# Nanobody design against the ImmA peptidase

The target is the Zn-dependent peptidase ImmA (M78 family) from Pseudoclavibacter.

Target sequence: MYDPYEHAQKLGLKIEEARIRTANALLIPEKNLILVRPKLPAVHRRATIAHEIVHFEKMDVGRAPWQEDRADRIAAKRLILPADVLRAERMYEHPELIARELGVPTKYLHAWRQAA

Starting nanobody, numbered sequentially along the chain: QVQLQESGGGLVQAGDSLRLSCAASGRTSSINQMGWFRQAPGKEREFVAGIVWSIGVTHYADFVKGRFTISRDNVKNTVYLQMNSLKPEDTAVYYCAARLPLTSDSISPNKLYWGQGTQVTVSS

Folding the sequences together gives this model.
């Protein structure tokens, strides 16, 4: 199972909490640092860290829509295993319930399906 | 500020190998990441490979599929891209890029510094 905290550690990235007004997380790549909003639910925290890791890996500078889409797609492929999707789809039809079973925000299920 | 100089590009046949180099000069002690990007005619510049300078961890675009290897020489402040099994679709200008921390004039946004690029042409 993919662990974004372990992945960040292997990349030399630190993860710290800080008050952020307009986003769940902020990558400060020149400090090897991801800032995460305090009290973010675990499902969202895990996903947003995975998303910021992609920005770091791709050396993104801005947050252009295509960069955001790529980060979502790559993060989704790391967070979601095909076998788990098959299992969840046998239990549920609603995307929100499938995503909940997978432990990801629904947008990552959509990103995962579109990347196929 | 940092200056980047690429070298090693050229014309090769499909299946050949090339090794690109990028020498960094200037404030090189502050380099946080280095990497390679490429831009084919009529296409947008795209990420190829990167390396986290302090620990040497590497990462690659999916299309690389093990054909390219990024490496570094800390003493020479140089990054390399070993390109094996080249295909015509690898034809592009290859750019070296470096990320540095904000300096004492930290009002500048986070930026990448770019080299001039080196042409790689792969004929069938």
């Amino acid at each position: 199972m993919y662990d974004p905290y372990e992945h960040a550690q292997k990349l030399g990235l630190k993860i710290e909490e800080a008050r952020i007004r307009t986003a769940n997380a902020l990558l400060i790549p020149e400090k090897n640092l991801i800032l995460v909003r305090p009290k973010l639910p675990a499902v969202h925290r895990r996903a947003t860290i995975a998303h910021e890791i992609v920005h770091f890996e791709k050396m993104d500078v801005g947050r252009a829509p295509w960069q955001e889409d790529r980060a979502d797609r790559i993060a989704a492929k790391r967070l979601i295993l095909p076998a788990d999707v098959l299992r969840a789809e046998r239990m549920y039809e609603h995307p929100e319930l499938i995503a909940r079973e997978l432990g990801v925000p629904t947008k990552y299920l959509h990103a995962w399906r579109q990347a196929a | 500020q940092v200056q980047l100089q690429e070298s090693g590009g050229g014309l090769v046949q499909a299946g050949d190998s090339l090794r690109l180099s990028c020498a960094a000069s200037g404030r090189t002690s502050s380099i946080n990441q280095m990497g390679w990007f490429r831009q084919a005619p009529g296409k947008e510049r795209e990420f190829v490979a990167g390396i986290v300078w302090s620990i040497g961890v590497t990462h690659y675009a999916d299309f690389v599929k093990g054909r390219f290897t990024i490496s570094r020489d800390n003493v020479k402040n140089t990054v390399y891209l070993q390109m094996n099994s080249l295909k015509p679709e690898d034809t592009a200008v290859y750019y070296c890029a470096a990320r540095l921390p904000l300096t004492s004039d930290s009002i500048s946004p986070n930026k990448l510094y770019w080299g001039q690029g080196t042409q790689v042409t792969v004929s069938s």

All structures and outcomes here are predicted, and none rests on a measurement.

Trial 1. With I55->L + R99->M, the complex is predicted to form about as readily. In CDR2, I55 grazes target K10, L11 and G12, while leucine settles against G12. In CDR3, methionine keeps the packing of R99 against target P29 and M59 and adds V61, but loses the hydrogen bonds to the backbone of target M59 and D60. Extra packing may offset those bonds. The starting design remains the parent sequence.

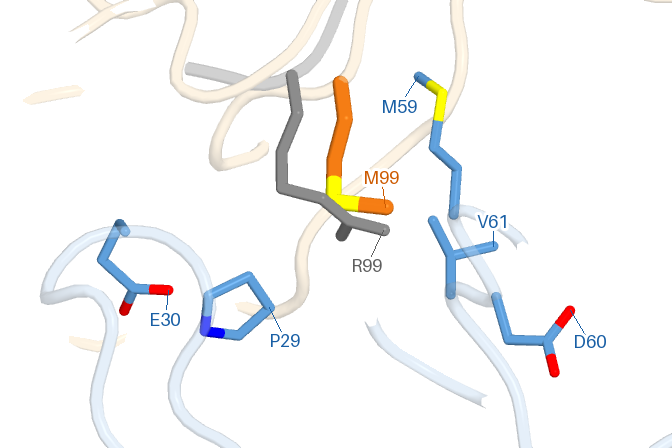
R99->M near target P29, M59, D60 and V61, with the old side chain gray, the new one orange and target residues blue. These views use one predicted model apiece and draw its polar contacts as dashes; the text follows the consensus of the predictions, so the two can differ.

Trial 2. The predicted consequence of V57->F is weakened binding. The CDR2 valine only brushes target K10 and L11, whereas phenylalanine lies against both and G12. Elsewhere, framework F47 loses target M59, so fitting the ring may shift the binder. The mutation is dropped.

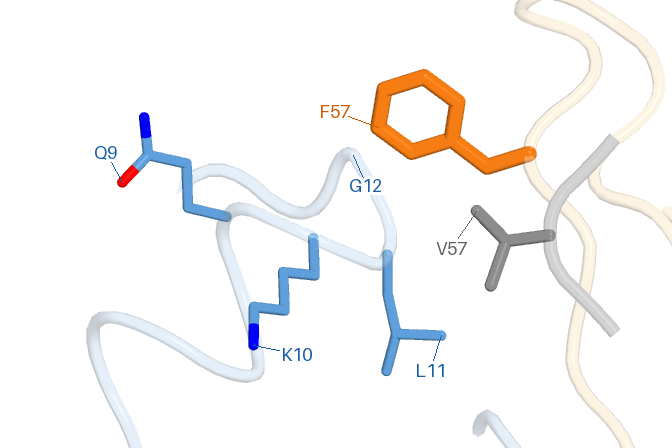
V57->F near target K10, L11 and G12.

Trial 3. We'd call A97->K a loser for predicted binding. A97, at the base of CDR3, hardly reaches target M59. Lysine packs against that residue and hydrogen-bonds to its backbone, but framework F37 and F47 both lose contact with it. The long, charged side chain probably disrupts an aromatic seat that suits methionine, and it is not kept.

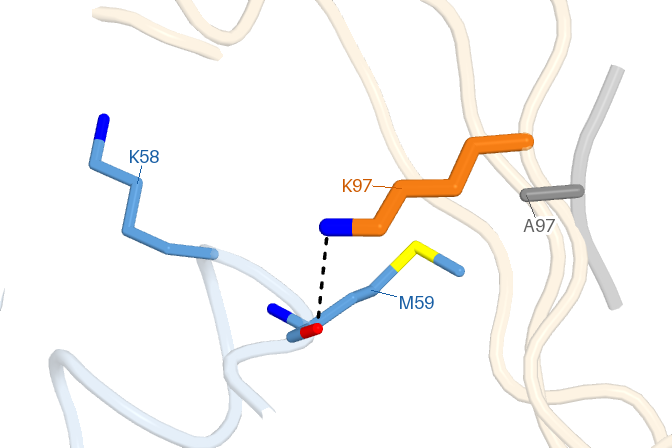
A97->K near target K58 and M59.

Trial 4. Our model suggests that Q33->S + I55->W greatly hinders recognition of the target. In the parent sequence, Q33 of CDR1 hydrogen-bonds to the backbone of target F56 and packs against F56 and M59, while binder I55 makes only glancing contacts. The variant cannot be placed reliably on the target. Serine may be too short or tryptophan too bulky, and both are dropped.

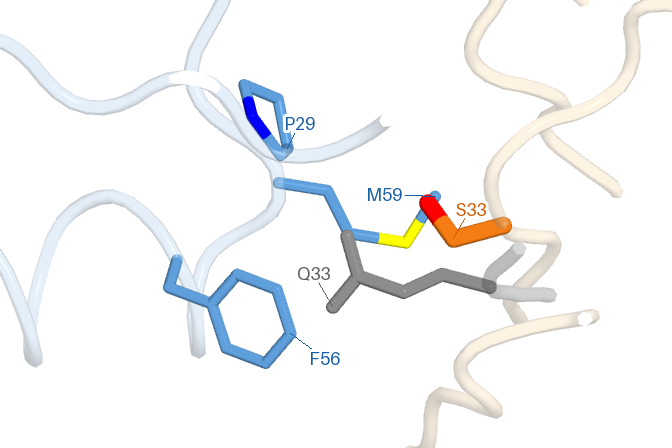
Q33->S near target P29, F56 and M59.

Trial 5. The M34->S + L112->E variant is expected to be far less able to bind. M34 of CDR1 grazes target M59, and L112 of CDR3 rests on target M59 and V61. No dependable complex emerges for the variant. A charge beside these nonpolar residues could be costly, as could shrinking position 34, which usually supports the nanobody core. Neither mutation is kept.

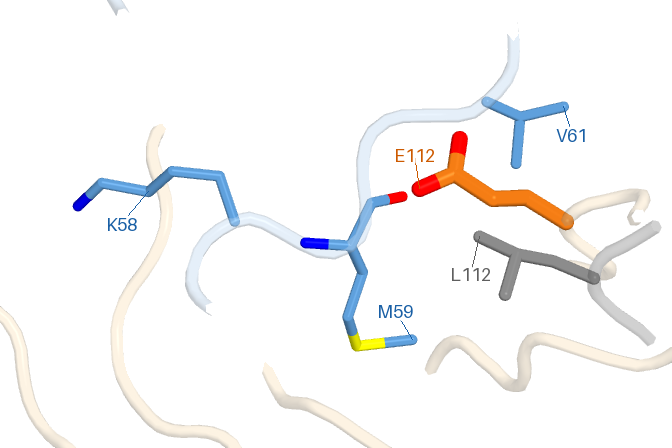
L112->E near target K58, M59 and V61.

Trial 6. With G35->F, the complex is predicted to form far less readily. This CDR1 glycine lies just within reach of target M59, and the variant has no clear binding position. A ring here plausibly fills space that the methionine needs. Glycine stays.

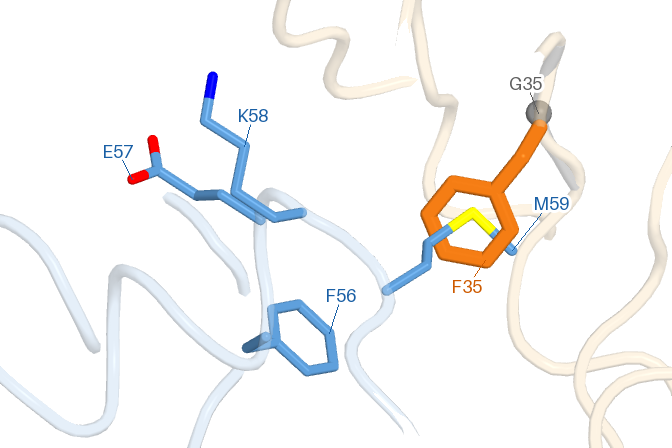
G35->F, laid onto the pose of the parent sequence, near target F56, E57, K58 and M59.

Trial 7. The computed consequence of D105->P + S108->P is strengthened binding. Neither CDR3 position holds a steady target contact before or after. The backbone of binder N110 gains a hydrogen bond to target E30, while binder N32 stops packing against that glutamate. Proline restricts backbone motion, so one or both mutations may favor a useful loop shape. Both enter the parent sequence.

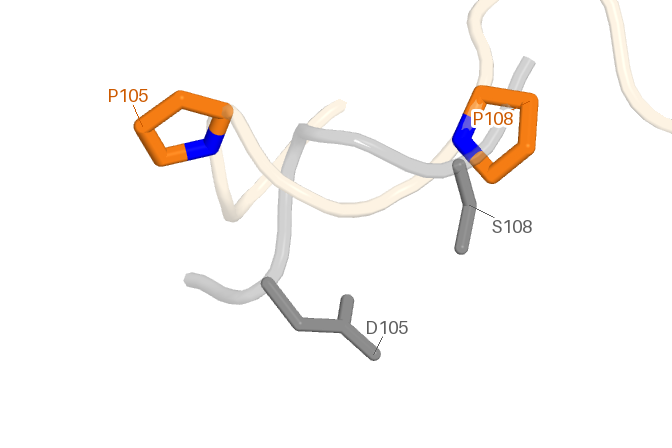
D105->P + S108->P, with no target residue close enough to be drawn.

Trial 8. We'd call R99->F + L100->F a heavy loser for predicted binding. In the new parent sequence, R99 packs against target P29 and E30, whereas F99 meets P29, M59 and V61. Position 100 loses its light contact with target E30. Despite some gains elsewhere, binder N110 loses its bond to target E30, F47 leaves target M59 and I55 leaves target L11. The adjacent rings may distort CDR3, and both are dropped.

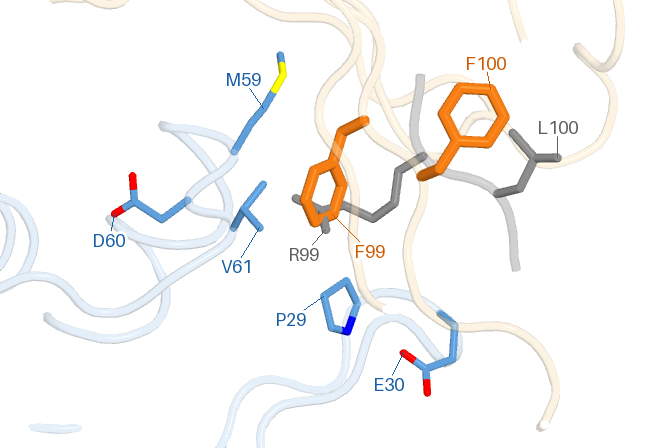
R99->F + L100->F near target P29, E30, M59 and V61.

Trial 9. Our model suggests that N32->S + P109->L severely hinders recognition. Binder N32, in CDR1, gives up its hydrogen bond to target N32, and serine lies against target E30 instead. In CDR3, position 109 loses its faint contact with target E30 and N110 loses its backbone bond there, although binder P101 gains packing. The lost hydrogen bonds may outweigh the new contacts. The parent sequence stands.

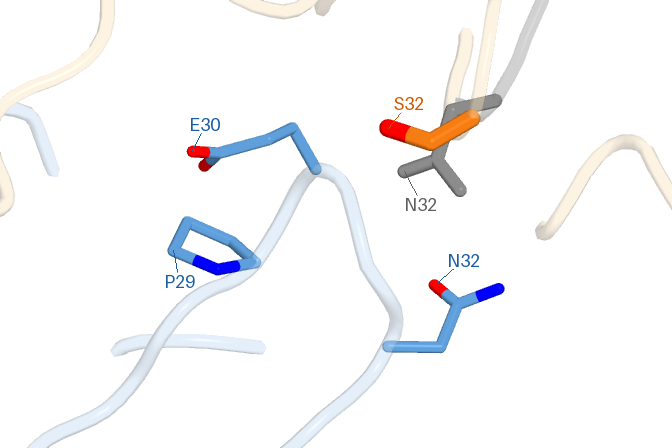
Binder N32->S near target P29, E30 and N32.

Trial 10. The N32->S + G35->M variant is expected to be much less able to bind. It yields no trustworthy arrangement with the target. Serine may again forfeit the bond to target N32, and methionine may crowd target M59, but their effects cannot be separated. Neither is carried forward.

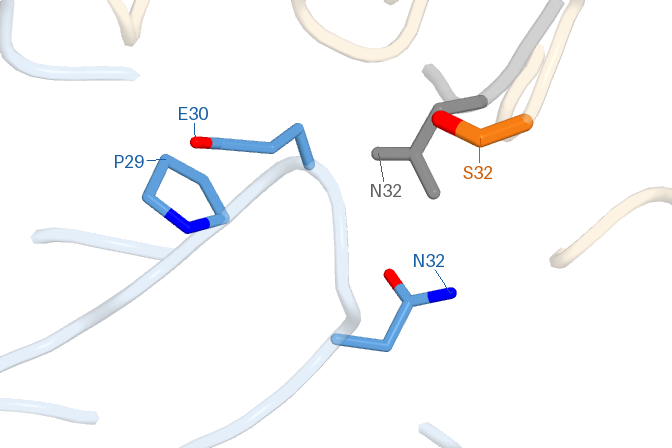
Binder N32->S beside target P29, E30 and N32.

Trial 11. With N110->I, the complex is predicted to form less readily. N110 in CDR3 bonds through its own backbone to target E30, and also packs against target V61 and bonds to that residue's backbone. Isoleucine retains only a light touch on the valine. Its branched, nonpolar side chain seems ill suited to this polar arrangement, so asparagine stays.

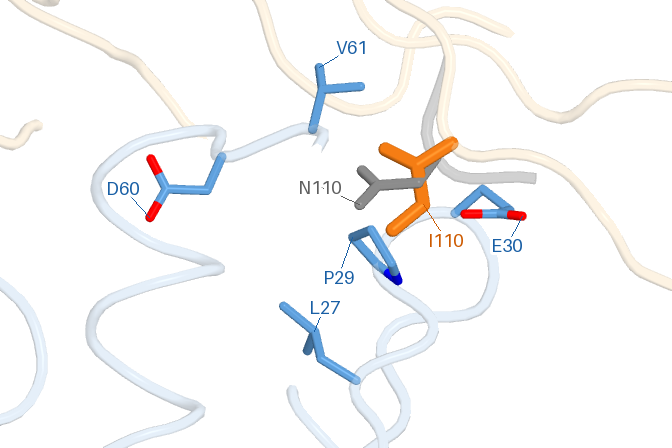
N110->I near target E30, D60 and V61.

Trial 12. The modelled consequence of P101->R is strengthened binding. Proline and arginine alike only graze target E30, so contacts at this CDR3 position do not explain the gain. Elsewhere, binder N32 gains a bond to the backbone of target P29 and R99 packs against target M59, while N110 stops packing against target V61. A loop adjustment or attraction to the nearby glutamate may contribute. R101 joins the parent sequence.

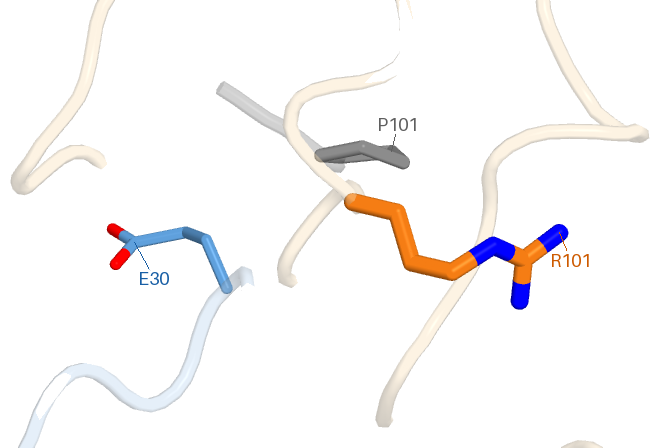
P101->R near target E30.

Trial 13. We'd call Q33->S + V57->I a major loser for computed binding. Serine loses the hydrogen bond and packing with target F56 and hardly reaches M59, while I57 brushes target K10 and L11 just as valine does. Binder N32 also loses its bond to target P29, and binder H59 lets go of target K58. Q33->S, shared with trial 4, is the likelier cause, though it is not tested alone. Both mutations are dropped.

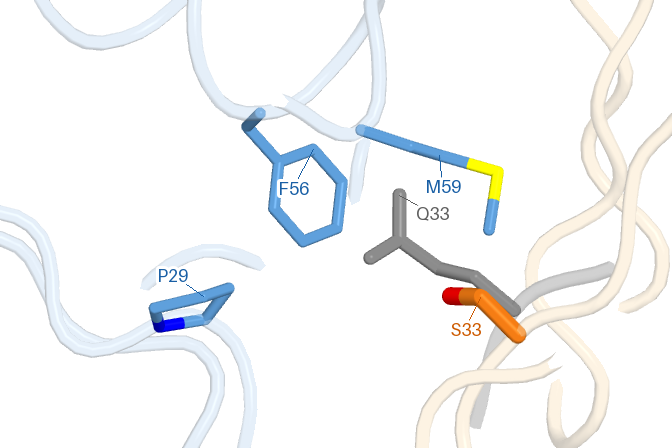
Q33->S beside target P29, F56 and M59.

Trial 14. Our model suggests that V57->W + L102->N hinders recognition. Tryptophan turns a glancing contact into packing against target H7, K10 and L11. In CDR3, N102 keeps leucine's backbone-to-backbone bond with target E30 but not its packing. Binder H59 loses its bond to target E57, and R99 its packing against target E30. As in trial 2, a ring at 57 may disturb other contacts. Neither mutation is kept.

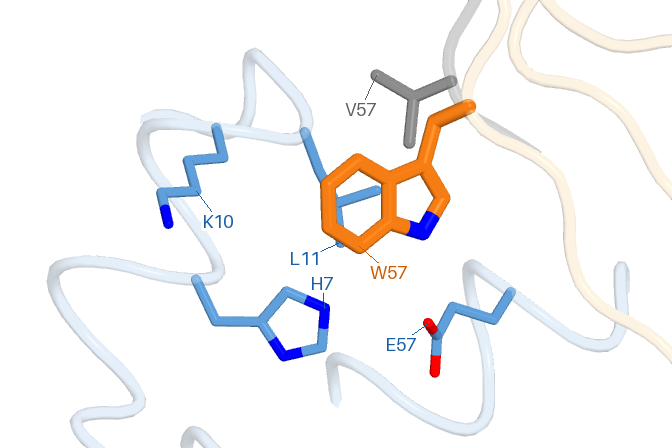
V57->W near target H7, K10, L11 and E57.

Trial 15. The R99->S + L102->F variant is expected to be less able to bind. R99 now forms a salt bridge with target E30, bonds to the backbone of target M59 and D60, and packs against target P29, E30 and M59. Serine merely grazes the methionine. F102 keeps leucine's contacts and adds target K31, apparently too little to compensate, and binder F47 and H59 also lose contacts. The parent sequence is unchanged.

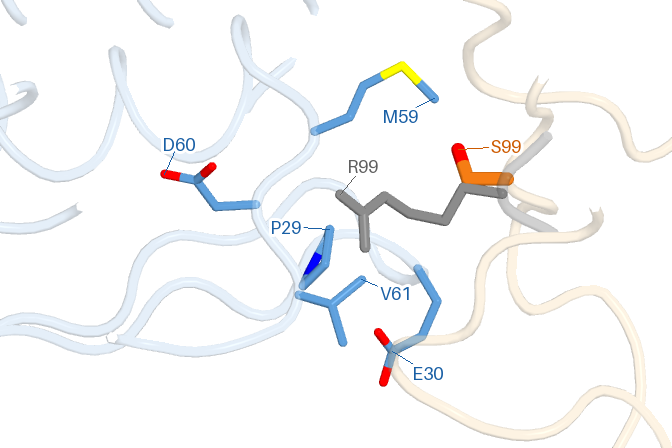
R99->S near target P29, E30, M59 and D60.

Trial 16. With V52->M + L100->W, the complex is predicted to form far less readily. Position 52 in CDR2 still rests on target F56, and position 100 still skims target E30. Binder N110 gains packing against target P29, but H59 loses target K58 and R99 loses its bond to the backbone of target M59. The added bulk may displace neighbors, and both mutations are dropped.

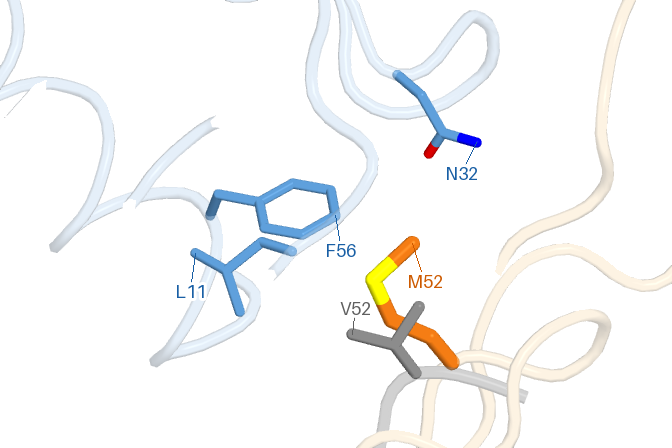
V52->M near target L11, N32 and F56.

Trial 17. The predicted consequence of N110->D is roughly preserved binding. Aspartate keeps the bond from its own backbone to target E30 and adds one to the backbone of target G62. Set beside trial 11, this suggests that a small polar side chain suits the position. With no clear gain, N110 stays.

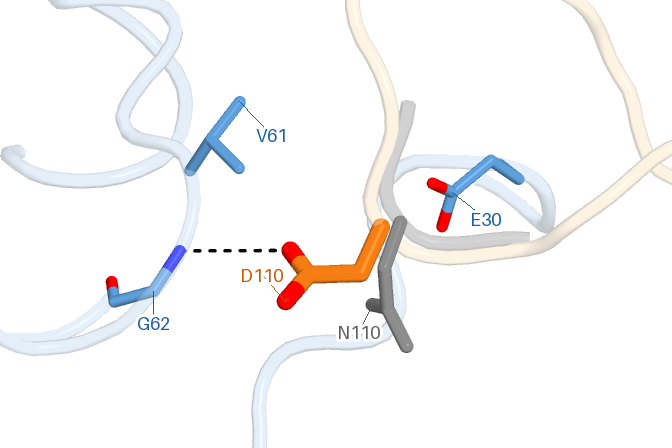
N110->D near target E30, V61 and G62.

Trial 18. We'd call N32->R a loser for modelled binding. The binder's asparagine bonds to target N32 and the backbone of target P29. Arginine instead bonds to the backbone of target E30 and packs against target N32. Binder Y60 and K111 gain backbone bonds, but H59 loses target K58 and R99 stops packing against target M59. Arginine is probably too long for this site and is not kept.

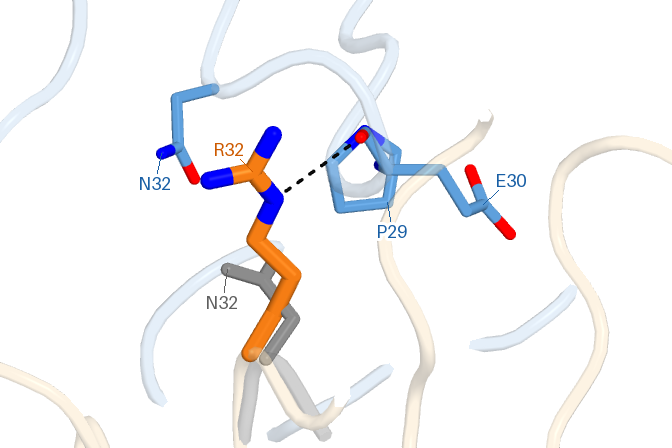
Binder N32->R near target P29, E30 and N32.

Trial 19. Our model suggests that P109->L has little effect on recognition. Leucine packs against target E30, which proline only brushes, and the backbone of binder K111 gains a bond to the same residue. This points to N32->S, alone or in combination, as the problem in trial 9. The parent sequence keeps P109.

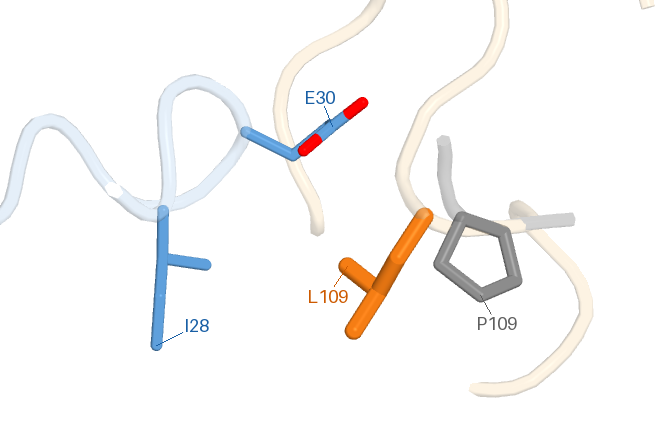
P109->L near target I28 and E30.

The best design carries P101->R + D105->P + S108->P. It is predicted to bind far better than the start, and its interface is modelled with confidence.

Final sequence: QVQLQESGGGLVQAGDSLRLSCAASGRTSSINQMGWFRQAPGKEREFVAGIVWSIGVTHYADFVKGRFTISRDNVKNTVYLQMNSLKPEDTAVYYCAARLRLTSPSIPPNKLYWGQGTQVTVSS

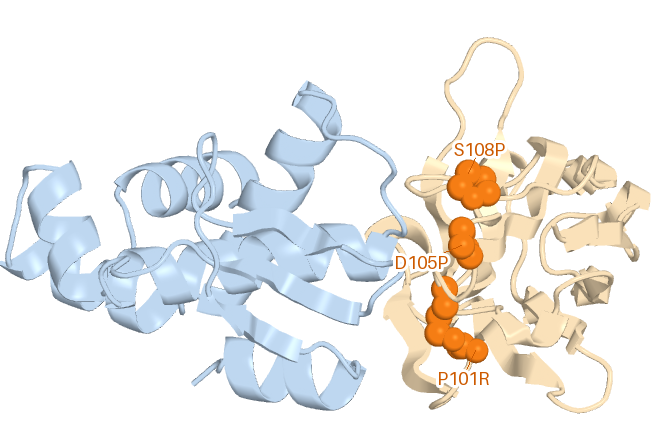
The final complex, with the target pale blue, the binder pale orange and side chains that differ from the start as orange spheres.

The predictions favor a binder that holds both the target's F56 to V61 stretch and its P29 to N32 segment. On the first, binder F37 and F47 give target M59 an aromatic seat, Q33 and V52 meet target F56, H59 hydrogen-bonds to target E57 and K58, and L112 covers target V61. On the second, asparagine at binder position 32 supplies hydrogen bonds, and the backbones of L102 and N110 engage target E30, with a small polar residue preferred at 110. Binder R99 spans both regions, although a variant with the similarly long methionine fares about as well in the starting background.

The predicted gains come from CDR3 positions with little direct contact: arginine at 101 and the proline pair at 105 and 108. The predictions disfavor bulk at 35, lysine at 97, aromatic rings at 57, arginine at 32 and isoleucine at 110. On the weaker evidence of paired mutations, they also disfavor serine at 32, 33 or 99, large rings at 100 and a negative charge at 112. Added contacts tend not to help when they come at the expense of those around target K58 and M59.